Nanobody Replacements Against Pedobacter frigoris TonB

The nanobody covers a surface on TonB, an energy transducer from Pedobacter frigoris, that takes in the end of a helix, the loop after it and a neighboring strand. Structures and binding effects described here all come from a prediction model, not from the bench.

Target sequence: MDAQRDSASGKVVLSFFVDADGTVDDVKVERGVYPSLDQEAVRVVQASRGWIPGKQRGVPVRVKYNIPISFNLHR

Starting nanobody: QVQLVESGGGSAQPGGSLRLSCAVSGSILGIISVGWFRQAPGKQRELVARIFRFIEHTNYADSVKGRFTISRDNGWNTVYLQSNSLKPEDSAVYYCNVIKPLPGTPSSDDYWGQGTQVTVSS

Predicted structure:
């Protein structure tokens, strides 16, 4: 109940890098909701592909993202 | 398991607009992202735009930033590419792509539509 109720508006905040070649690495939970939701958020980000790398002066560079991952358990 | 059907392609004059649609059906639960790719004759297929489902984020290729906008309906049944200020170099077959996770792994599968032709007159 608490996990479902709390996570209905819950956002797992992850940090991760997108490397110059567009791959994702170093996925970390910065602010979690509860372990199973946090693990699923990490898995989703790790399974994500097709990121366009950040650029500095036109050159692809490794960029850190700090992004909330929204899970809609309800409504 | 996932079926993708693109539509909205066609001919445009330079500076014109087209709205591409990707109808997504089948097992859509767990979709990670939807992307638009394009391929011109003699060139490699390239990513144009991608919208991530659980991550509040979109990516655009530099060549289309400010001109193209990717969006979706609330149910993720249709993903759109609003293509404005079209140029002859935007002429290509446009493909919709879905990334869906493989169960129990950090890996994922690609699903592709049949493509829709966009032709911008020179």
């Amino acid at each position: 109940m608490d996990a479902q109720r709390d996570s209905a508006s819950g956002k797992v905040v992850l940090s991760f890098f997108v490397d110059a070649d567009g791959t994702v690495d170093d996925v970390k939970v910065e602010r979690g909701v509860y372990p199973s939701l946090d693990q699923e958020a990490v898995r989703v980000v790790q399974a994500s592909r097709g990121w366009i790398p950040g650029k500095q002066r036109g050159v692809p560079v490794r960029v850190k993202y700090n992004i909330p991952i929204s899970f809609n358990l309800h409504r | 398991q996932v079926q993708l059907v693109e539509s909205g392609g066609g001919s445009a004059q330079p500076g014109g607009s087209l709205r591409l649609s990707c109808a997504v059906s089948g097992s859509i639960l767990g979709i990670i992202s939807v992307g638009w790719f394009r391929q011109a004759p003699g060139k490699q297929r390239e990513l144009v735009a991608r919208i991530f489902r659980f991550i509040e984020h979109t990516n655009y290729a530099d060549s289309v930033k400010g001109r193209f906008t990717i969006s979706r309906d609330n149910g993720w049944n249709t993903v759109y590419l609003q293509s404005n200020s079209l140029k002859p170099e935007d002429s290509a077959v446009y493909y919709c792509n879905v990334i869906k996770p493989l169960p129990g792994t950090p890996s994922s599968d690609d699903y592709w539509g049949q493509g829709t032709q966009v032709t911008v007159s020179s």

Both chains are numbered sequentially, without antibody numbering. Replacements are always in the binder, mostly in its three binding loops (CDR1 to CDR3). Each variant is built from and compared with the best design so far, initially the starting nanobody.

Problem: What does F54V+I99T+D110S, in CDR2 and CDR3, do?

Solution: Computed binding goes down sharply, and the model finds no reliable pose. Binder F54 originally rests on target V44, while I99 packs against target R49 and D110 forms a salt bridge with it. Smaller side chains and the lost charge may weaken both sites.

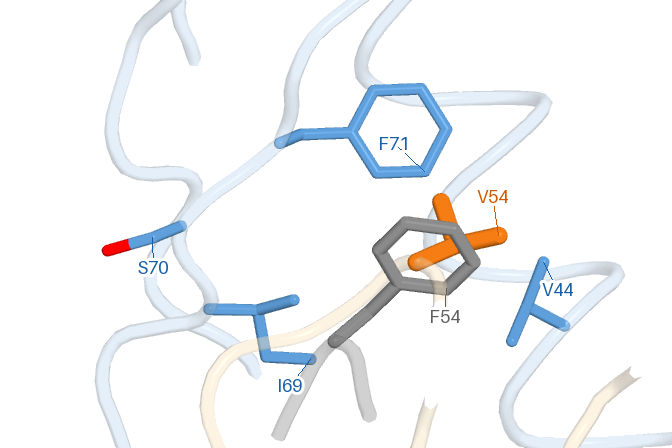
F54V beside target V44, I69, S70 and F71, with the old side chain gray, the new one orange and target residues blue. Dashes in these pictures mark polar contacts in a single prediction; some don't hold up in repeat predictions, and the text doesn't count them.

Problem: How does the CDR2 pair R50H+E56I fare?

Solution: Predicted binding is greatly reduced, with no dependable docking. Binder R50 lies against target G50, which a shorter histidine may not reach. E56 only grazes target S70, so its contacts explain little.

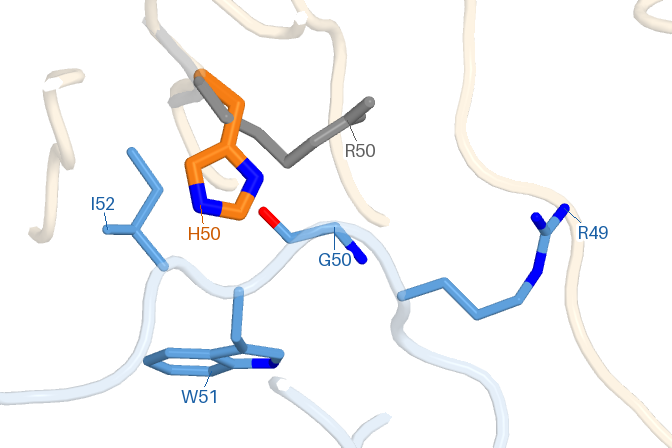
R50H, laid onto the earlier design's pose, near target R49, G50, W51 and I52.

Problem: What follows from I99R+P101W in CDR3?

Solution: The variant is far less likely to bind, by the model, and its placement is uncertain. Arginine at 99 brings a positive charge beside target R49, and tryptophan adds bulk where proline just brushes target R43 and A47. Repulsion, crowding or both could be responsible.

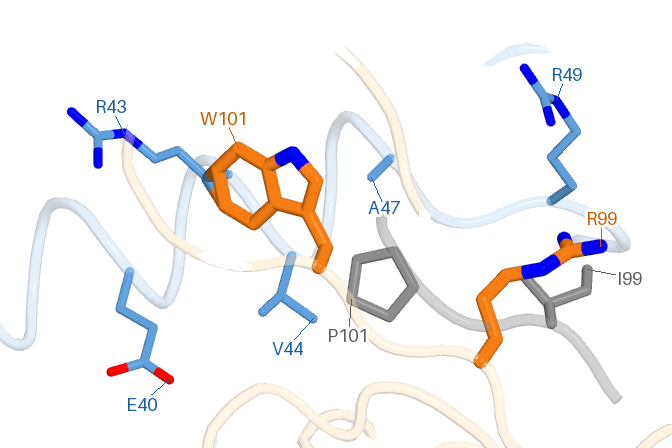
P101W and I99R with target E40, R43, V44, A47 and R49.

Problem: What is the effect of E56D+S108M, in CDR2 and CDR3?

Solution: Computed binding falls steeply, leaving no trustworthy pose. Binder S108 hydrogen-bonds to target R49 and the backbone of A47. Methionine lacks its hydroxyl, a plausible cost, though shortening the peripheral E56 may also matter.

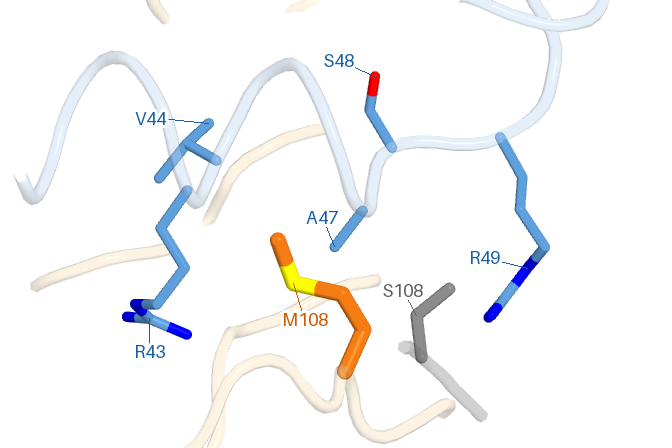
S108M among target R43, V44, A47, S48 and R49.

Problem: What happens with F54Y+I55R at the tip of CDR2?

Solution: Predicted binding is much reduced, and the complex cannot be placed with confidence. Binder I55 sits on target W51, I67 and I69, a greasy patch that probably suits a charge poorly. Tyrosine also adds a hydroxyl to the ring that meets target V44.

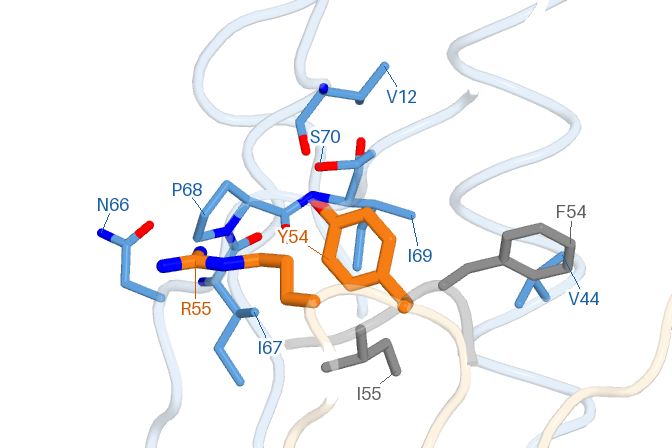
F54Y and I55R, laid onto the earlier design's pose, near target V44, I67, I69 and S70.

Problem: How does S33H+F52L+I99L, one replacement per loop, compare?

Solution: By the model, binding becomes far less likely, and no convincing pose emerges. Leucine removes the binder's F52 ring from target W51. The other replacements enlarge S33 and reshape I99, both beside target R49, so the cause stays open.

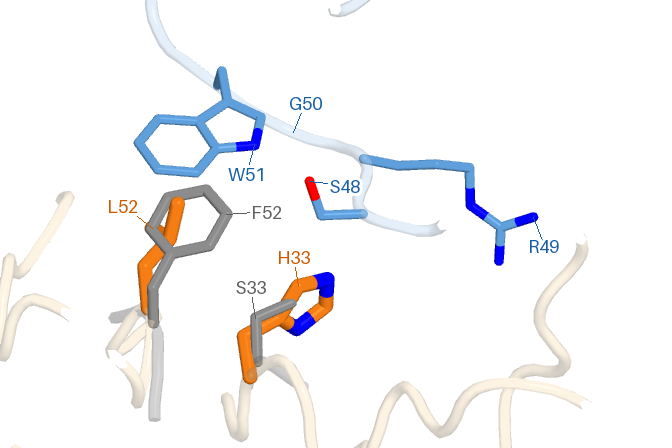
F52L and S33H with target S48, R49, G50 and W51.

Problem: What does I32L+N59W, in CDR1 and CDR2, do?

Solution: Computed binding goes far down, with the docking unresolved. Binder N59 hydrogen-bonds to the backbone of target I52, a bond that bulky tryptophan is unlikely to reproduce. Leucine also alters the shape presented to target A47 and S48.

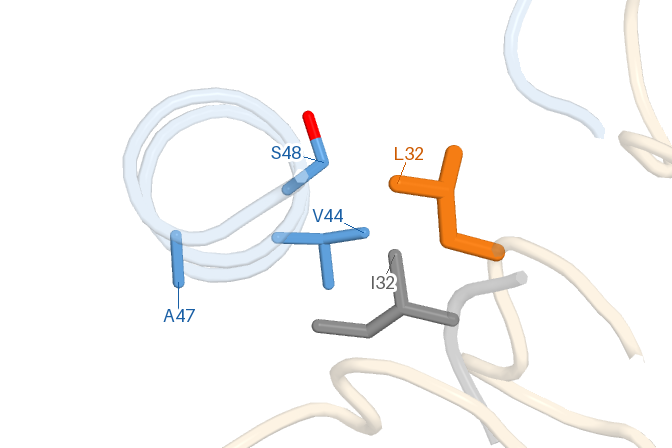
I32L beside target V44, A47 and S48.

Problem: What comes of F54L+T105S+D109R, in CDR2 and CDR3?

Solution: Predicted binding is essentially unchanged, and the starting design stays. Binder L54 still packs on target V44 and adds a backbone hydrogen bond to S70, while binder H57 gains target I67. S105 loses the backbone bond to target R43, and position 109 remains marginal. Gains and losses may cancel.

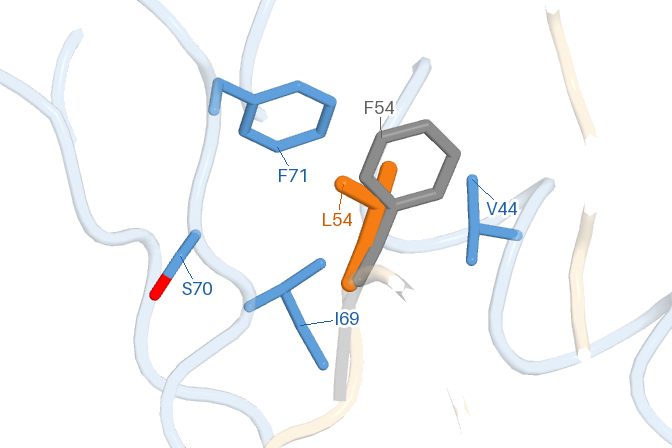
F54L with target V44, I69, S70 and F71.

Problem: How does F52N+E56G+P101L, in CDR2 and CDR3, fare?

Solution: The model rates this variant much less likely to bind and settles on no pose. Binder E56 and P101 have little target contact to lose. Suspicion falls on swapping F52, the partner of target W51, for a small polar residue, though that change is not isolated.

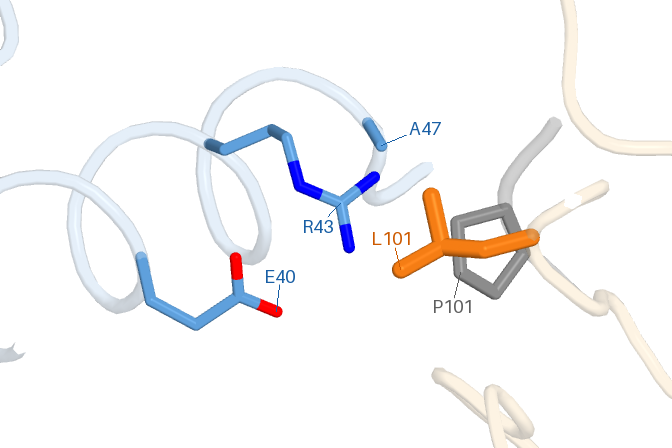
P101L, laid onto the earlier design's pose, near target E40, R43 and A47.

Problem: What is the effect of H57V+I99V+P106V, in CDR2 and CDR3?

Solution: Computed binding goes up, and all three replacements are carried forward. Binder V57 keeps histidine's contacts with target W51 and Y65, and a nonpolar side chain may suit those rings better. V106 packs on target Q46, which proline only skims, while V99 loosens from R49. Binder F54 shifts from target V44 toward F16, V45 and S48, and I55 leaves W51 and I69. No single replacement can take the credit.

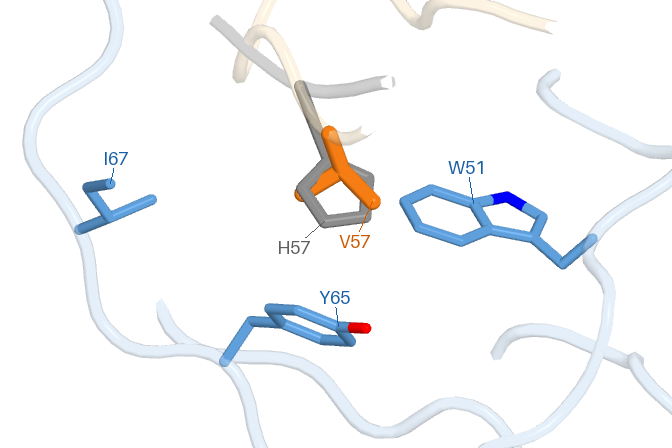
H57V with target W51, Y65 and I67.

Problem: What follows from F54I+V106N+S108R, in CDR2 and CDR3?

Solution: Predicted binding is heavily reduced, with no credible pose. Binder F54 now touches target F16, V45, S48, W51 and I69, a spread isoleucine may not cover. Asparagine changes the contact with target Q46, and arginine at 108 replaces a hydrogen-bond partner of target R49 with a like charge.

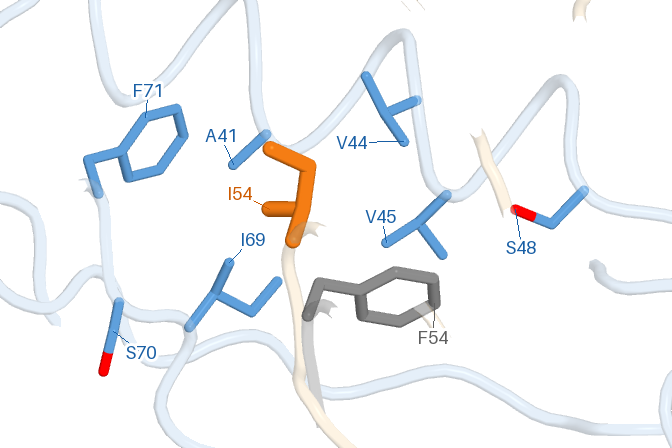
F54I among target V44, V45, S48, I69 and F71.

Problem: What happens with I32L+D109P, in CDR1 and CDR3?

Solution: Binding is far less likely in the model, which cannot fix an orientation. Binder D109 hardly meets target R49, but proline could distort the loop between S108 and D110. Leucine may also fit poorly against target A47 and S48, although I32L is never tested alone.

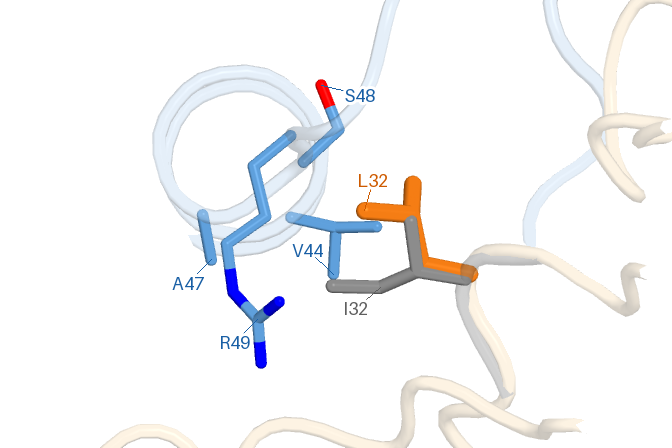
I32L, laid onto the earlier design's pose, near target V44, A47, S48 and R49.

Problem: How does I32N+D109E, in CDR1 and CDR3, compare?

Solution: Predicted binding is greatly improved, and this becomes the best design so far. Where isoleucine only packs on target A47 and S48, binder N32 keeps S48 and hydrogen-bonds to the backbone of V44. An amide plausibly suits the exposed backbone at this helix end. E109 stays peripheral, though its share is unknown. Binder F54 returns to target V44, leaving F16, V45 and S48, and I55 gains V45 and W51.

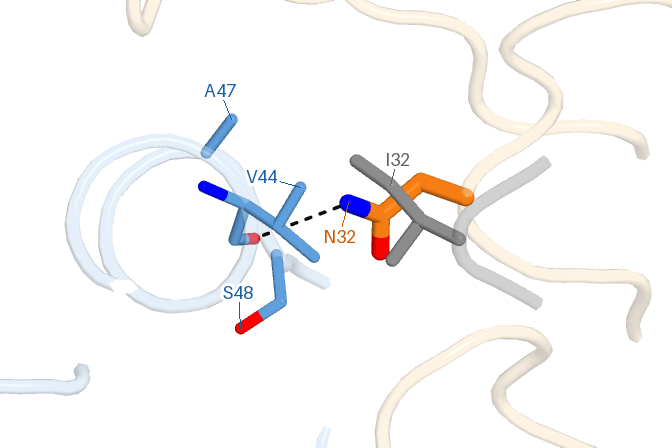
I32N beside target V44, A47 and S48.

Problem: What does I55V+T105V, in CDR2 and CDR3, do?

Solution: Computed binding drops a long way. Binder V55 keeps target W51 and I69 and touches I67, but no longer reaches V45. V105 retains the backbone bond to target R43, while binder V106 loses A47. These small contact changes do not fully explain so large a drop.

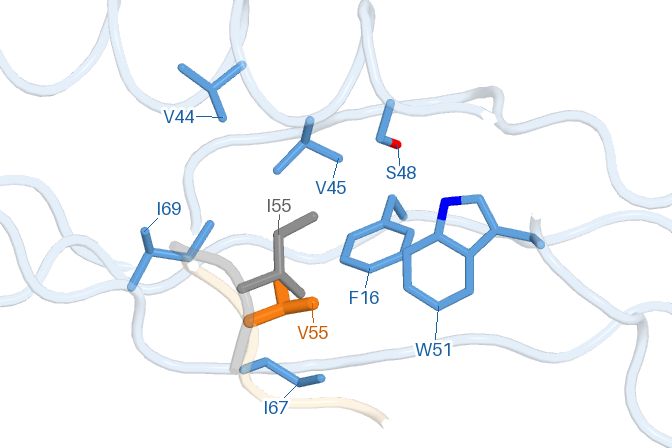
I55V among target F16, V45, W51, I67 and I69.

Problem: What comes of E56G+P101L, in CDR2 and CDR3?

Solution: The variant is more likely to bind, by the model, and both replacements are kept. Binder L101 extends proline's contact with target A47 to V44, probably covering more nonpolar helix surface, while G56 makes no lasting contact. Binder F52 and V99 gain target R49, and V57 gains Y65. Meanwhile N32 loses target S48, V106 loses Q46, and S108 loses its bond to A47. The same pair fared badly alongside F52N, which points to F52, although the background differed too.

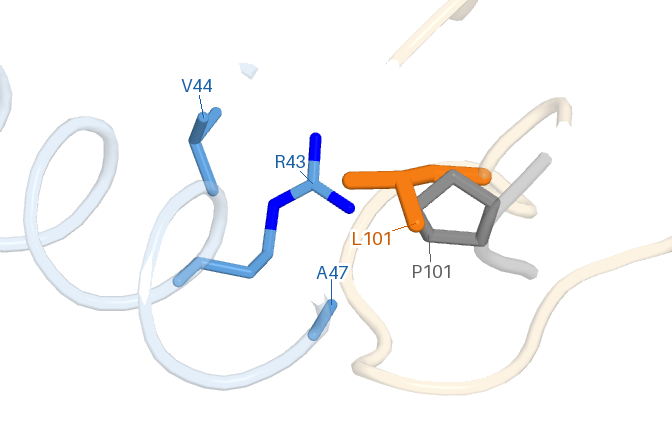
P101L with target R43, V44 and A47.

Problem: How does F54M+I55Y in CDR2 fare?

Solution: Predicted binding is strongly reduced. Binder M54 keeps target V44 and F71 and adds I69. Y55 keeps target V45, W51, I67 and I69 and hydrogen-bonds to S48. Binder V57 trades target Y65 for I67, and N32 regains S48. The contacts do not account for the loss, though tyrosine's bulk might strain the fit.

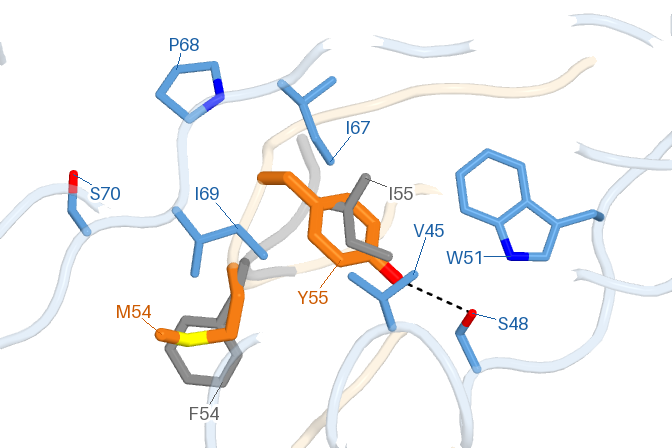
I55Y and F54M among target V45, S48, W51, I67 and I69.

The best design overall carries I32N+E56G+H57V+I99V+P101L+P106V+D109E. Its predicted binding is far better than the starting nanobody's, and its modelled interface is confident.

Final nanobody: QVQLVESGGGSAQPGGSLRLSCAVSGSILGINSVGWFRQAPGKQRELVARIFRFIGVTNYADSVKGRFTISRDNGWNTVYLQSNSLKPEDSAVYYCNVVKLLPGTVSSEDYWGQGTQVTVSS

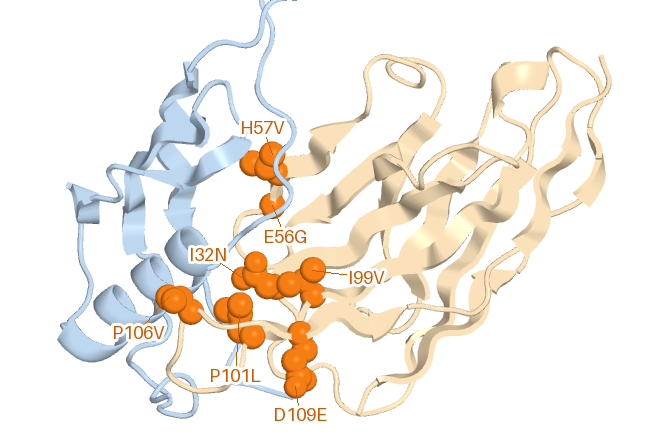
The final complex, target pale blue and binder pale orange, with side chains that differ from the start as orange spheres.

The predictions favor nonpolar cover for the target's V44, V45, W51, Y65, I67, I69 and F71, supplied by binder F52, F54, I55 and V57, with L101 and V106 against the helix. Leucine at 54 appears tolerable. They also favor polar partners for the target backbone: binder N32 for V44, R50 for G50, N59 for I52, and the main chain of L102 and T105 for R43. Target R49 pairs with the binder's acidic D110 and small S108, and target K55 with framework D62.

Since every variant combines replacements, the cautions are inferences. The predictions disfavor positive charge at binder 99 or 108, loss of the F52 ring, resizing or charging I55, leucine at 32, and bulky substitutes for N59 or S108.